# Reading a Minibinder's Interface With a Peptidase C39 Domain

The starting design was an 86-residue helical minibinder, and how it sat on its target was uncertain, since it had no reliably predicted binding position. That target was a peptidase C39 domain-containing protein from Runella, possibly just one domain of it.

Target sequence: MNFSDSEKNAYFAIKNTLKFSKVKVDDNTLKKILINHPEFPTLACFKDVFNAFNVDILPTKININTISKLGLPLIAHIEDFDGGFFIVITKINNGIVTYYINKECIRESFYDFLKKWHGIVCIIFTNEELRNNNFFIKIIIQTVVKLKNNLFF

Starting binder sequence: MPTDIEKFIDELEIVKYLVKNMDDSDPEEIRRYLREIEKAFDRMERYVERLEDSKDEKIKENVEIMRIFLQPLKLFLRRKRRRLRR

Predicted structure:
Amino acid sequence: MNFSDSEKNAYFAIKNTLKFSKVKVDDNTLKKILINHPEFPTLACFKDVFNAFNVDILPTKININTISKLGLPLIAHIEDFDGGFFIVITKINNGIVTYYINKECIRESFYDFLKKWHGIVCIIFTNEELRNNNFFIKIIIQTVVKLKNNLFF
Amino acid sequence: MPTDIEKFIDELEIVKYLVKNMDDSDPEEIRRYLREIEKAFDRMERYVERLEDSKDEKIKENVEIMRIFLQPLKLFLRRKRRRLRR
């Protein structure tokens, strides 16, 4: 199966997101869903493809200061020298961003990352997270803490 | 007089309480709680709308947090309502 560069990029962004979200996926099934989707390899196909694996996503643009407050993995879109790429952020710690672009794992400073990332993300929600009352309560508690911290500091 | 951000936080606490009570409730009570949560979300959205045009950087940051985290809460409600439509 011969994907173009943009098709490989979208395929790996979805595959890595499912992997780091601990969703088991038959790779042949994923590839068939992608090939048959009329919007592949654009962002427009991501919601349908993830829904087939019981994952919901929220594509959005955020203030860059908000990313440390979001759960991981996250899909992001970066603008590089050769164009736009979907990436999967798996860790943000001590000012270092760890992300996958296609098969490659990259670690770079958050400062360097911000030169190519302009706030576009997909927030990932698994079905188990959205079913679990305890997870939902945890989100509320975390949101209250984040809001109170900004009010006072 | 509580600010709109403080009112949003109060609604989140109400939603938290209602969700905790679902664990011991029958389906009819759960439907009632979900309707009350929906009303709380409607009020929370109005607080976000009133704050959206603020020029204060702290308020703008809080509005973004409010907007982003309201989305998974709304998805939770939709999934719970689907399970109770039987």

Every structure and every change in binding described here was computed, and none was measured. Each mutant was built on the baseline, meaning the best design up to that point, and compared with it.

## The binder's N-terminus and helix 3

The first mutant combined P2K and R79F, and predicted affinity increased. The binder now took up a definite position, with F79 on helix 3 resting against the target's N127 and L130, while K2, in the N-terminal loop, made no lasting contact. An aromatic ring plausibly suited that leucine better than arginine had, though neither substitution was tested alone. This mutant became the baseline.

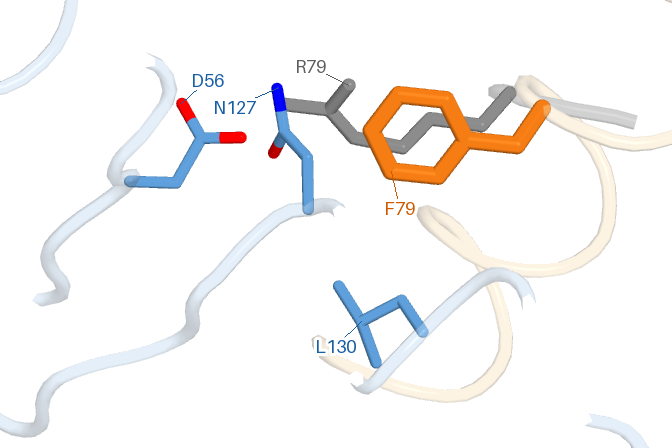
R79F near the target's D56, N127 and L130, with the old side chain gray, the new one orange and target residues blue. In every panel, a dashed line is a polar contact in that particular model; the discussion ignores those that don't recur across predictions.

Next came E64F with M66R, both on helix 3, and predicted affinity fell sharply. The binder's E64 had hydrogen-bonded to the target's T66 and the backbone of its N63, while M66 had lain against target L147. The mutant had no dependable placement and was dropped. Losing the hydrogen bonds or putting a charge beside a leucine could each have been responsible.

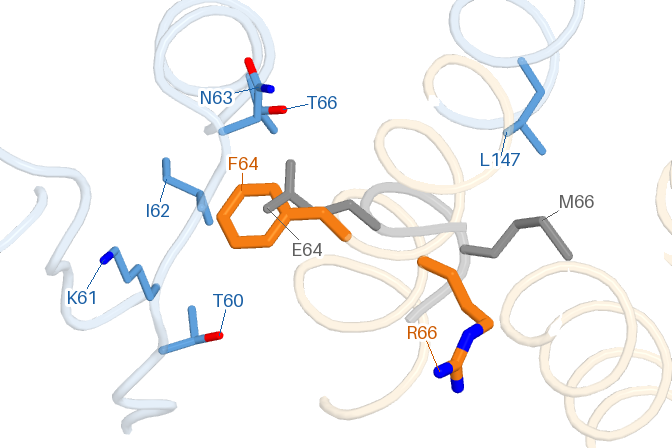
E64F and M66R overlaid on the earlier pose, with target T60, K61, I62, N63, T66 and L147.

I9Y together with L73P was predicted to be very harmful. On helix 1, I9 had touched the target's V144, L147 and K148, and on helix 3, L73 had touched its F136 and I140. The binding position became uncertain here too, and neither substitution was kept. Tyrosine may have been too bulky, and proline tends to disrupt a helix, but their effects could not be separated.

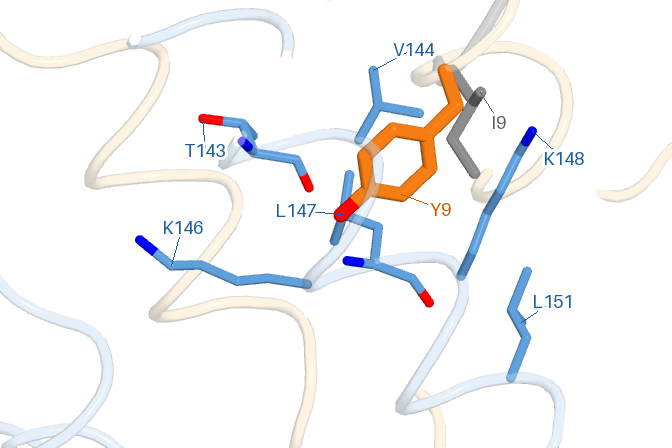
I9Y overlaid on the earlier pose, with target T143, V144, K146, L147, K148 and L151.

M66Y, made alone, was expected to reduce affinity greatly. Where methionine had met the target's L147, tyrosine left the binder without a settled placement. Taken with the earlier arginine mutant, this suggested a snug, nonpolar site that favors a slim, flexible side chain. M66 stayed.

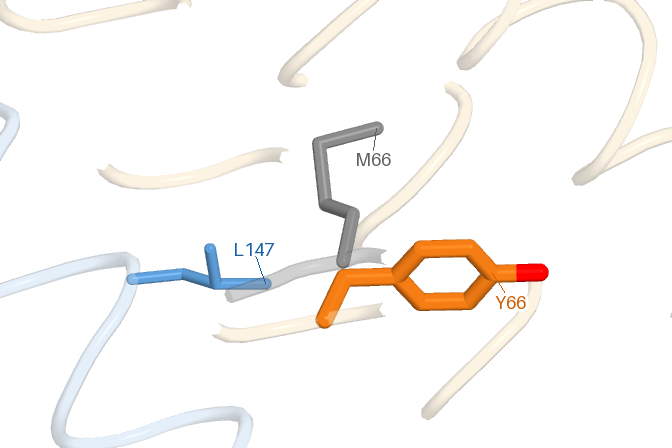
M66Y overlaid on the earlier pose, beside target L147.

## Helix 3 along the target's helices and strands

With I65F, predicted affinity increased. Isoleucine had contacted the target's K146 and L147, whereas phenylalanine held only K146, so local contacts did not explain the gain. Elsewhere, binder E61 gained a hydrogen bond to target N65 and binder F79 reached target R131, hinting at a small shift in seating. F65 entered the baseline.

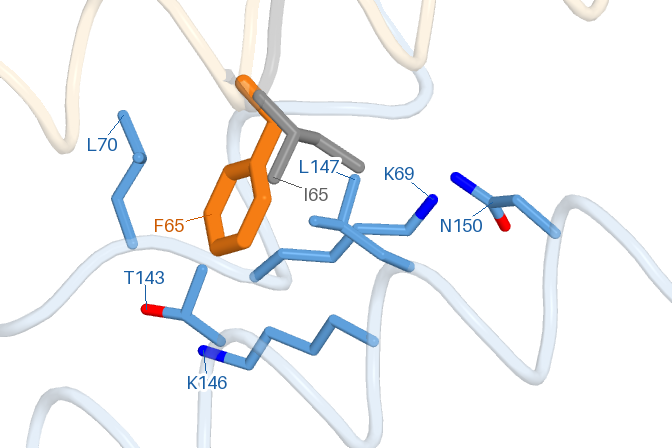
I65F with target K69, L70, T143, K146, L147 and N150.

F76Y left predicted affinity essentially unchanged. The ring still lay against the target's F136, and the added hydroxyl hydrogen-bonded to its N133, but binder F69 lost touch with F136. The new bond may simply have offset that loss. The baseline kept F76.

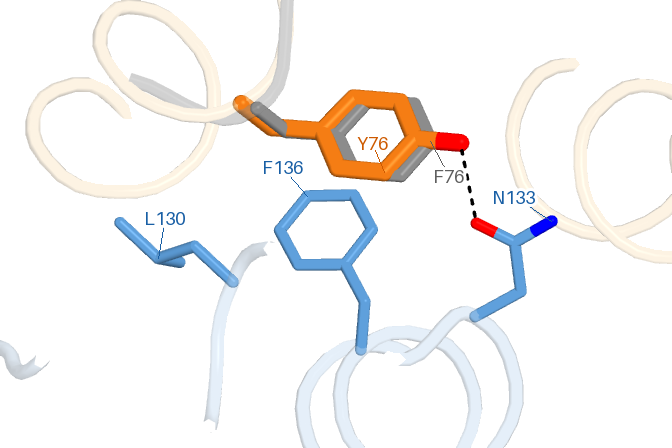
F76Y with target L130, N133 and F136.

P72I was expected to enhance affinity greatly. Both proline and isoleucine contacted F125 on a target strand, but their neighbors rearranged. Binder I68 exchanged target I123 for T60 and I62, and binder L73 gained target I140, while binder L12 and F69 lost target T143 and F136, respectively. Proline cannot donate a backbone hydrogen bond, so replacing it probably steadied helix 3 while keeping a compact, nonpolar group against F125. I72 was carried forward.

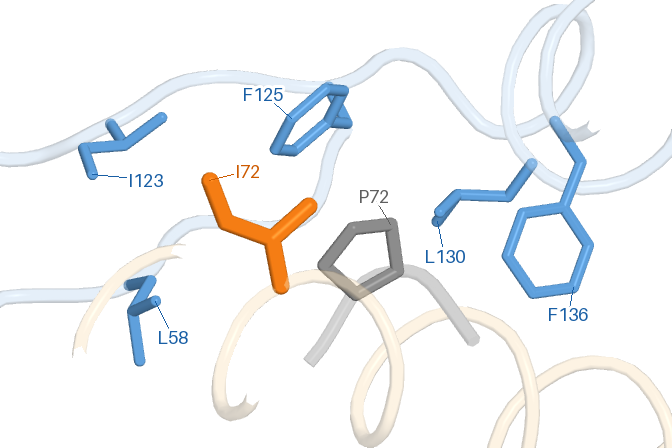
P72I with target L58, I123, F125, L130 and F136.

## The target's helical face from N133 to L147

Pairing K16M with F65V was predicted to be neutral. On helix 1, methionine met the same target residues as lysine had, I137, I140 and I141, suggesting that the carbon chain mattered more than the charge. V65 retained the target's K146 and L147 but gave up K69 and T143, which F65 had also reached in this baseline. Other contacts came and went, and the pair was not adopted.

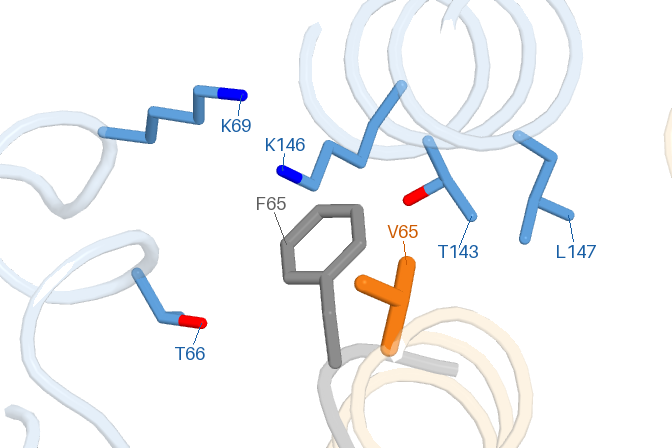
F65V with target T66, K69, T143, K146 and L147.

D23Y with F69V made no real difference to predicted affinity. On helix 1, D23's hydrogen bond to the target's N133 gave way to a glancing tyrosine contact. The binder's F69 had covered target I139, I140 and T143, of which valine kept only T143. Binder L12 and V15 picked up target T143 and F136, respectively, perhaps compensating. The baseline stood.

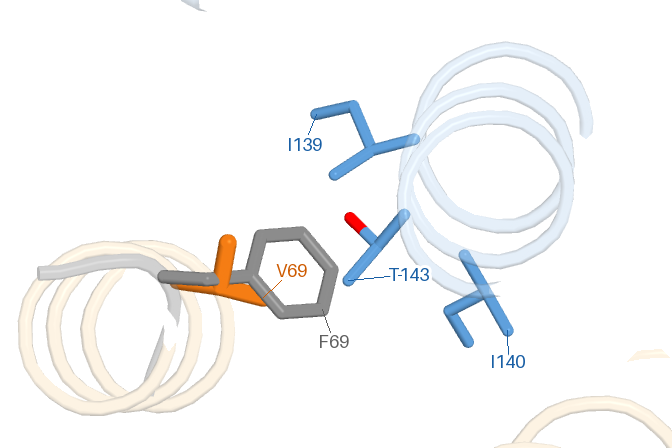
F69V with target I139, I140 and T143.

## Around the target's F125 and L130

I72K brought a large decrease in predicted affinity. Lysine still touched the target's F125 and even formed a salt bridge with its E129. However, binder L12 and V15 lost target I140, and binder E64 lost a hydrogen bond to target N63. The salt bridge apparently could not pay for placing a long, charged side chain in a greasy site, and I72 remained.

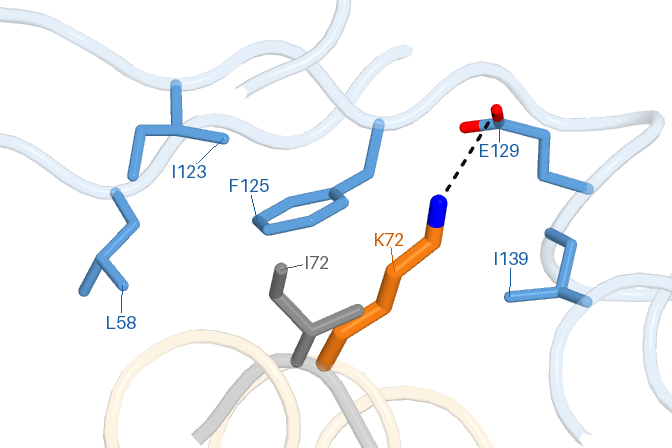
I72K with target L58, I123, F125, E129 and I139.

F79W was expected to reduce affinity. Tryptophan met the same target residues as phenylalanine, N127, L130 and R131, so the contacts offered no clear explanation. The larger ring may have fitted less comfortably, and it was not retained.

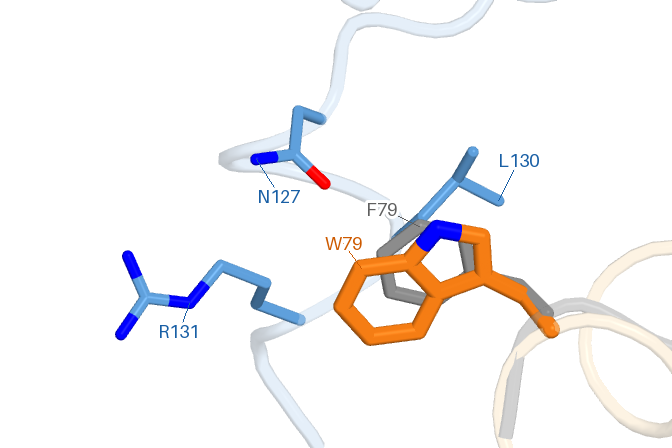
F79W with target N127, L130 and R131.

## Side chains along helix 1

Predicted affinity held steady with I14L. Neither isoleucine nor leucine made a persistent contact with the target, so this conservative swap had little to act on. The baseline kept I14.

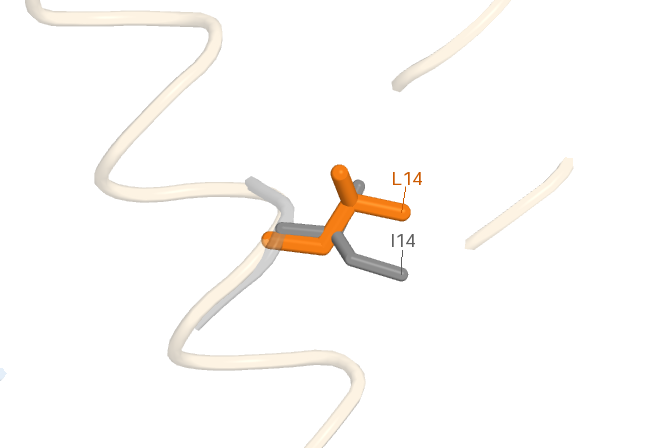
I14L, with no target residue near enough to be drawn.

K20G was predicted to be harmless. Lysine had leaned on the target's I137, which glycine only grazed. Meanwhile binder K58 gained target N150, and binder F65 lost target L147. The lysine's contact seemed dispensable, but removing it offered no advantage, so K20 stayed.

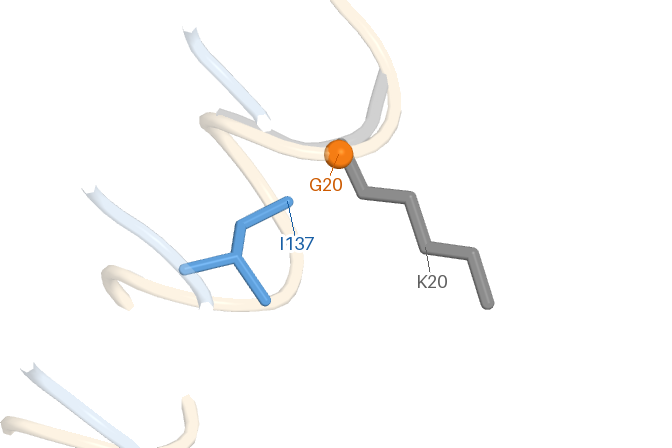
K20G beside target I137.

## Helix 3 from the target's L147 to R131

F65I, which restored the starting residue, came with R83E, and predicted affinity increased. The binder's R83 had sat close to the target's R131, positive against positive, and glutamate turned that pairing into a salt bridge. I65 kept target K146 and L147 while releasing K69 and T143, and binder Q71 gained a hydrogen bond to target T60 amid other small shifts. The charge reversal was the more obvious explanation, but no mutant isolated it. Both substitutions joined the baseline.

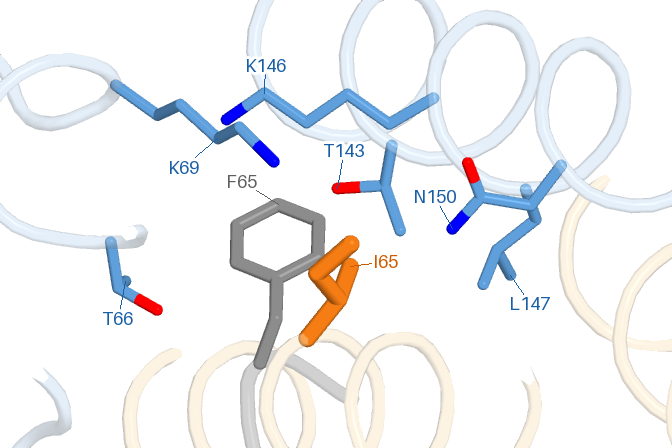
F65I with target T66, K69, T143, K146, L147 and N150.

I72F was predicted to be strongly harmful. Isoleucine had contacted the target's F125 and F136, while phenylalanine spread across L58, I123, F125 and I139 and left F136. Binder V19 also lost F136, and binder L75 lost target D56. The ring probably wedged its neighbors out of place, so being nonpolar was not enough here. It was discarded.

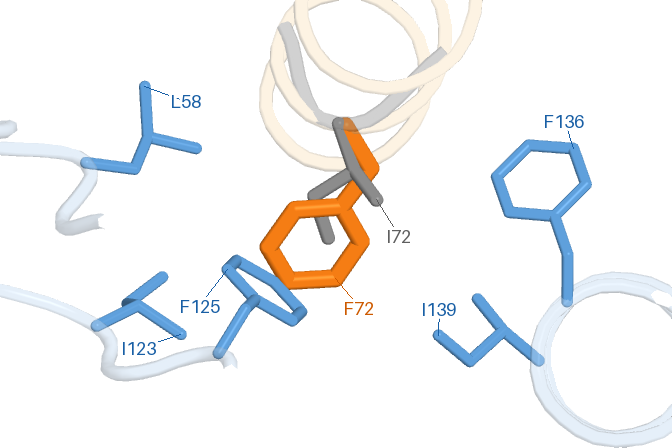
I72F with target L58, I123, F125, F136 and I139.

When I72F was combined with I37F on helix 2, predicted affinity dropped steeply. I37 had had no regular partner on the target, but F37 reached its F136, and F72 now touched target F125, F135, F136 and I139. The extra aromatic contact did not rescue the mutant, consistent with a size limit at position 72. The baseline was unchanged.

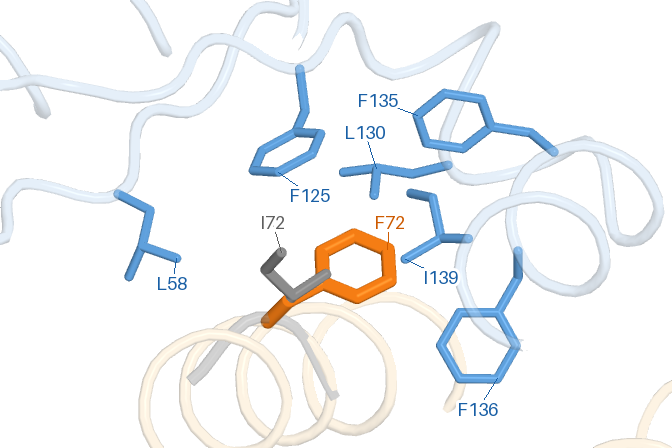
I72F with target L58, F125, L130, F135, F136 and I139.

## The target's C-terminal end

I9V had no appreciable effect on predicted affinity. The shorter side chain lost the target's K148 but held on to L147, which may be the more important partner. I9 was kept.

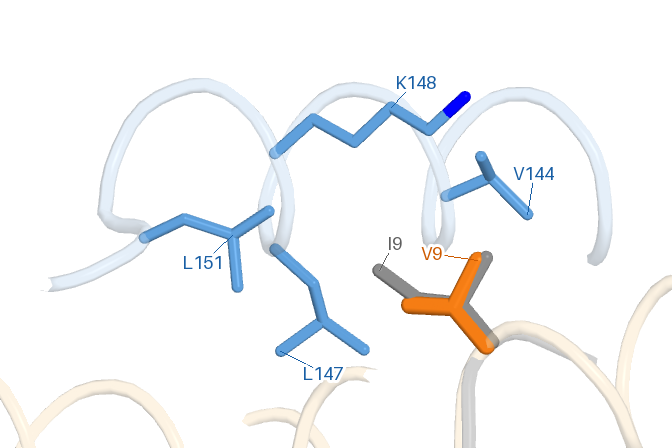
I9V with target V144, L147, K148 and L151.

N62S was also predicted to be neutral. The binder's asparagine had nestled against target L147 and N150 and hydrogen-bonded to N150. Serine preserved only the hydrogen bond, which was apparently sufficient. It was not carried forward.

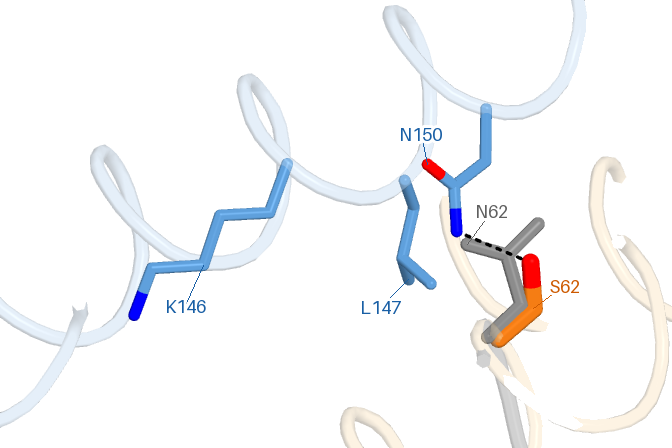
N62S with target K146, L147 and N150.

## What this target wants from a binder

The best design overall was the baseline established by F65I and R83E. It differed from the start by P2K, P72I, R79F and R83E, with a confidently modelled interface and far higher predicted affinity.

Final binder sequence: MKTDIEKFIDELEIVKYLVKNMDDSDPEEIRRYLREIEKAFDRMERYVERLEDSKDEKIKENVEIMRIFLQILKLFLRFKRRELRR

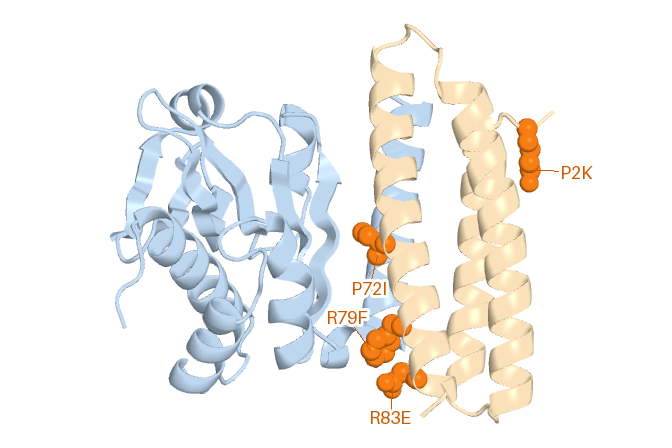
The final complex, with the target pale blue, the binder pale orange and side chains that differ from the start as orange spheres.

The predictions favor a largely nonpolar surface built from helices 1 and 3. Binder I9, L12, K16, V19, M66, F69, L73 and F76 covered the target's helical face from F136 to L147. Binder position 72 was especially selective, preferring a compact, branched, nonpolar side chain against target F125. Position 66 did best with methionine, and position 79 with phenylalanine beside target L130.

Around that core, the favored design placed binder E83 opposite target R131 and kept binder E64 hydrogen-bonded to target N63 and T66, although neither position was tested alone. Binder positions 14, 20, 62, 65 and 76 appeared more forgiving, and position 9 accepted valine.

The predictions argue against proline, lysine or phenylalanine at binder position 72, tyrosine at 66 and tryptophan at 79. Evidence from paired substitutions also cautions against tyrosine at 9, phenylalanine at 64, arginine at 66 and proline at 73. Added contacts alone were a poor guide, and the predictions favor side chains that fit the available space on an unbroken helix.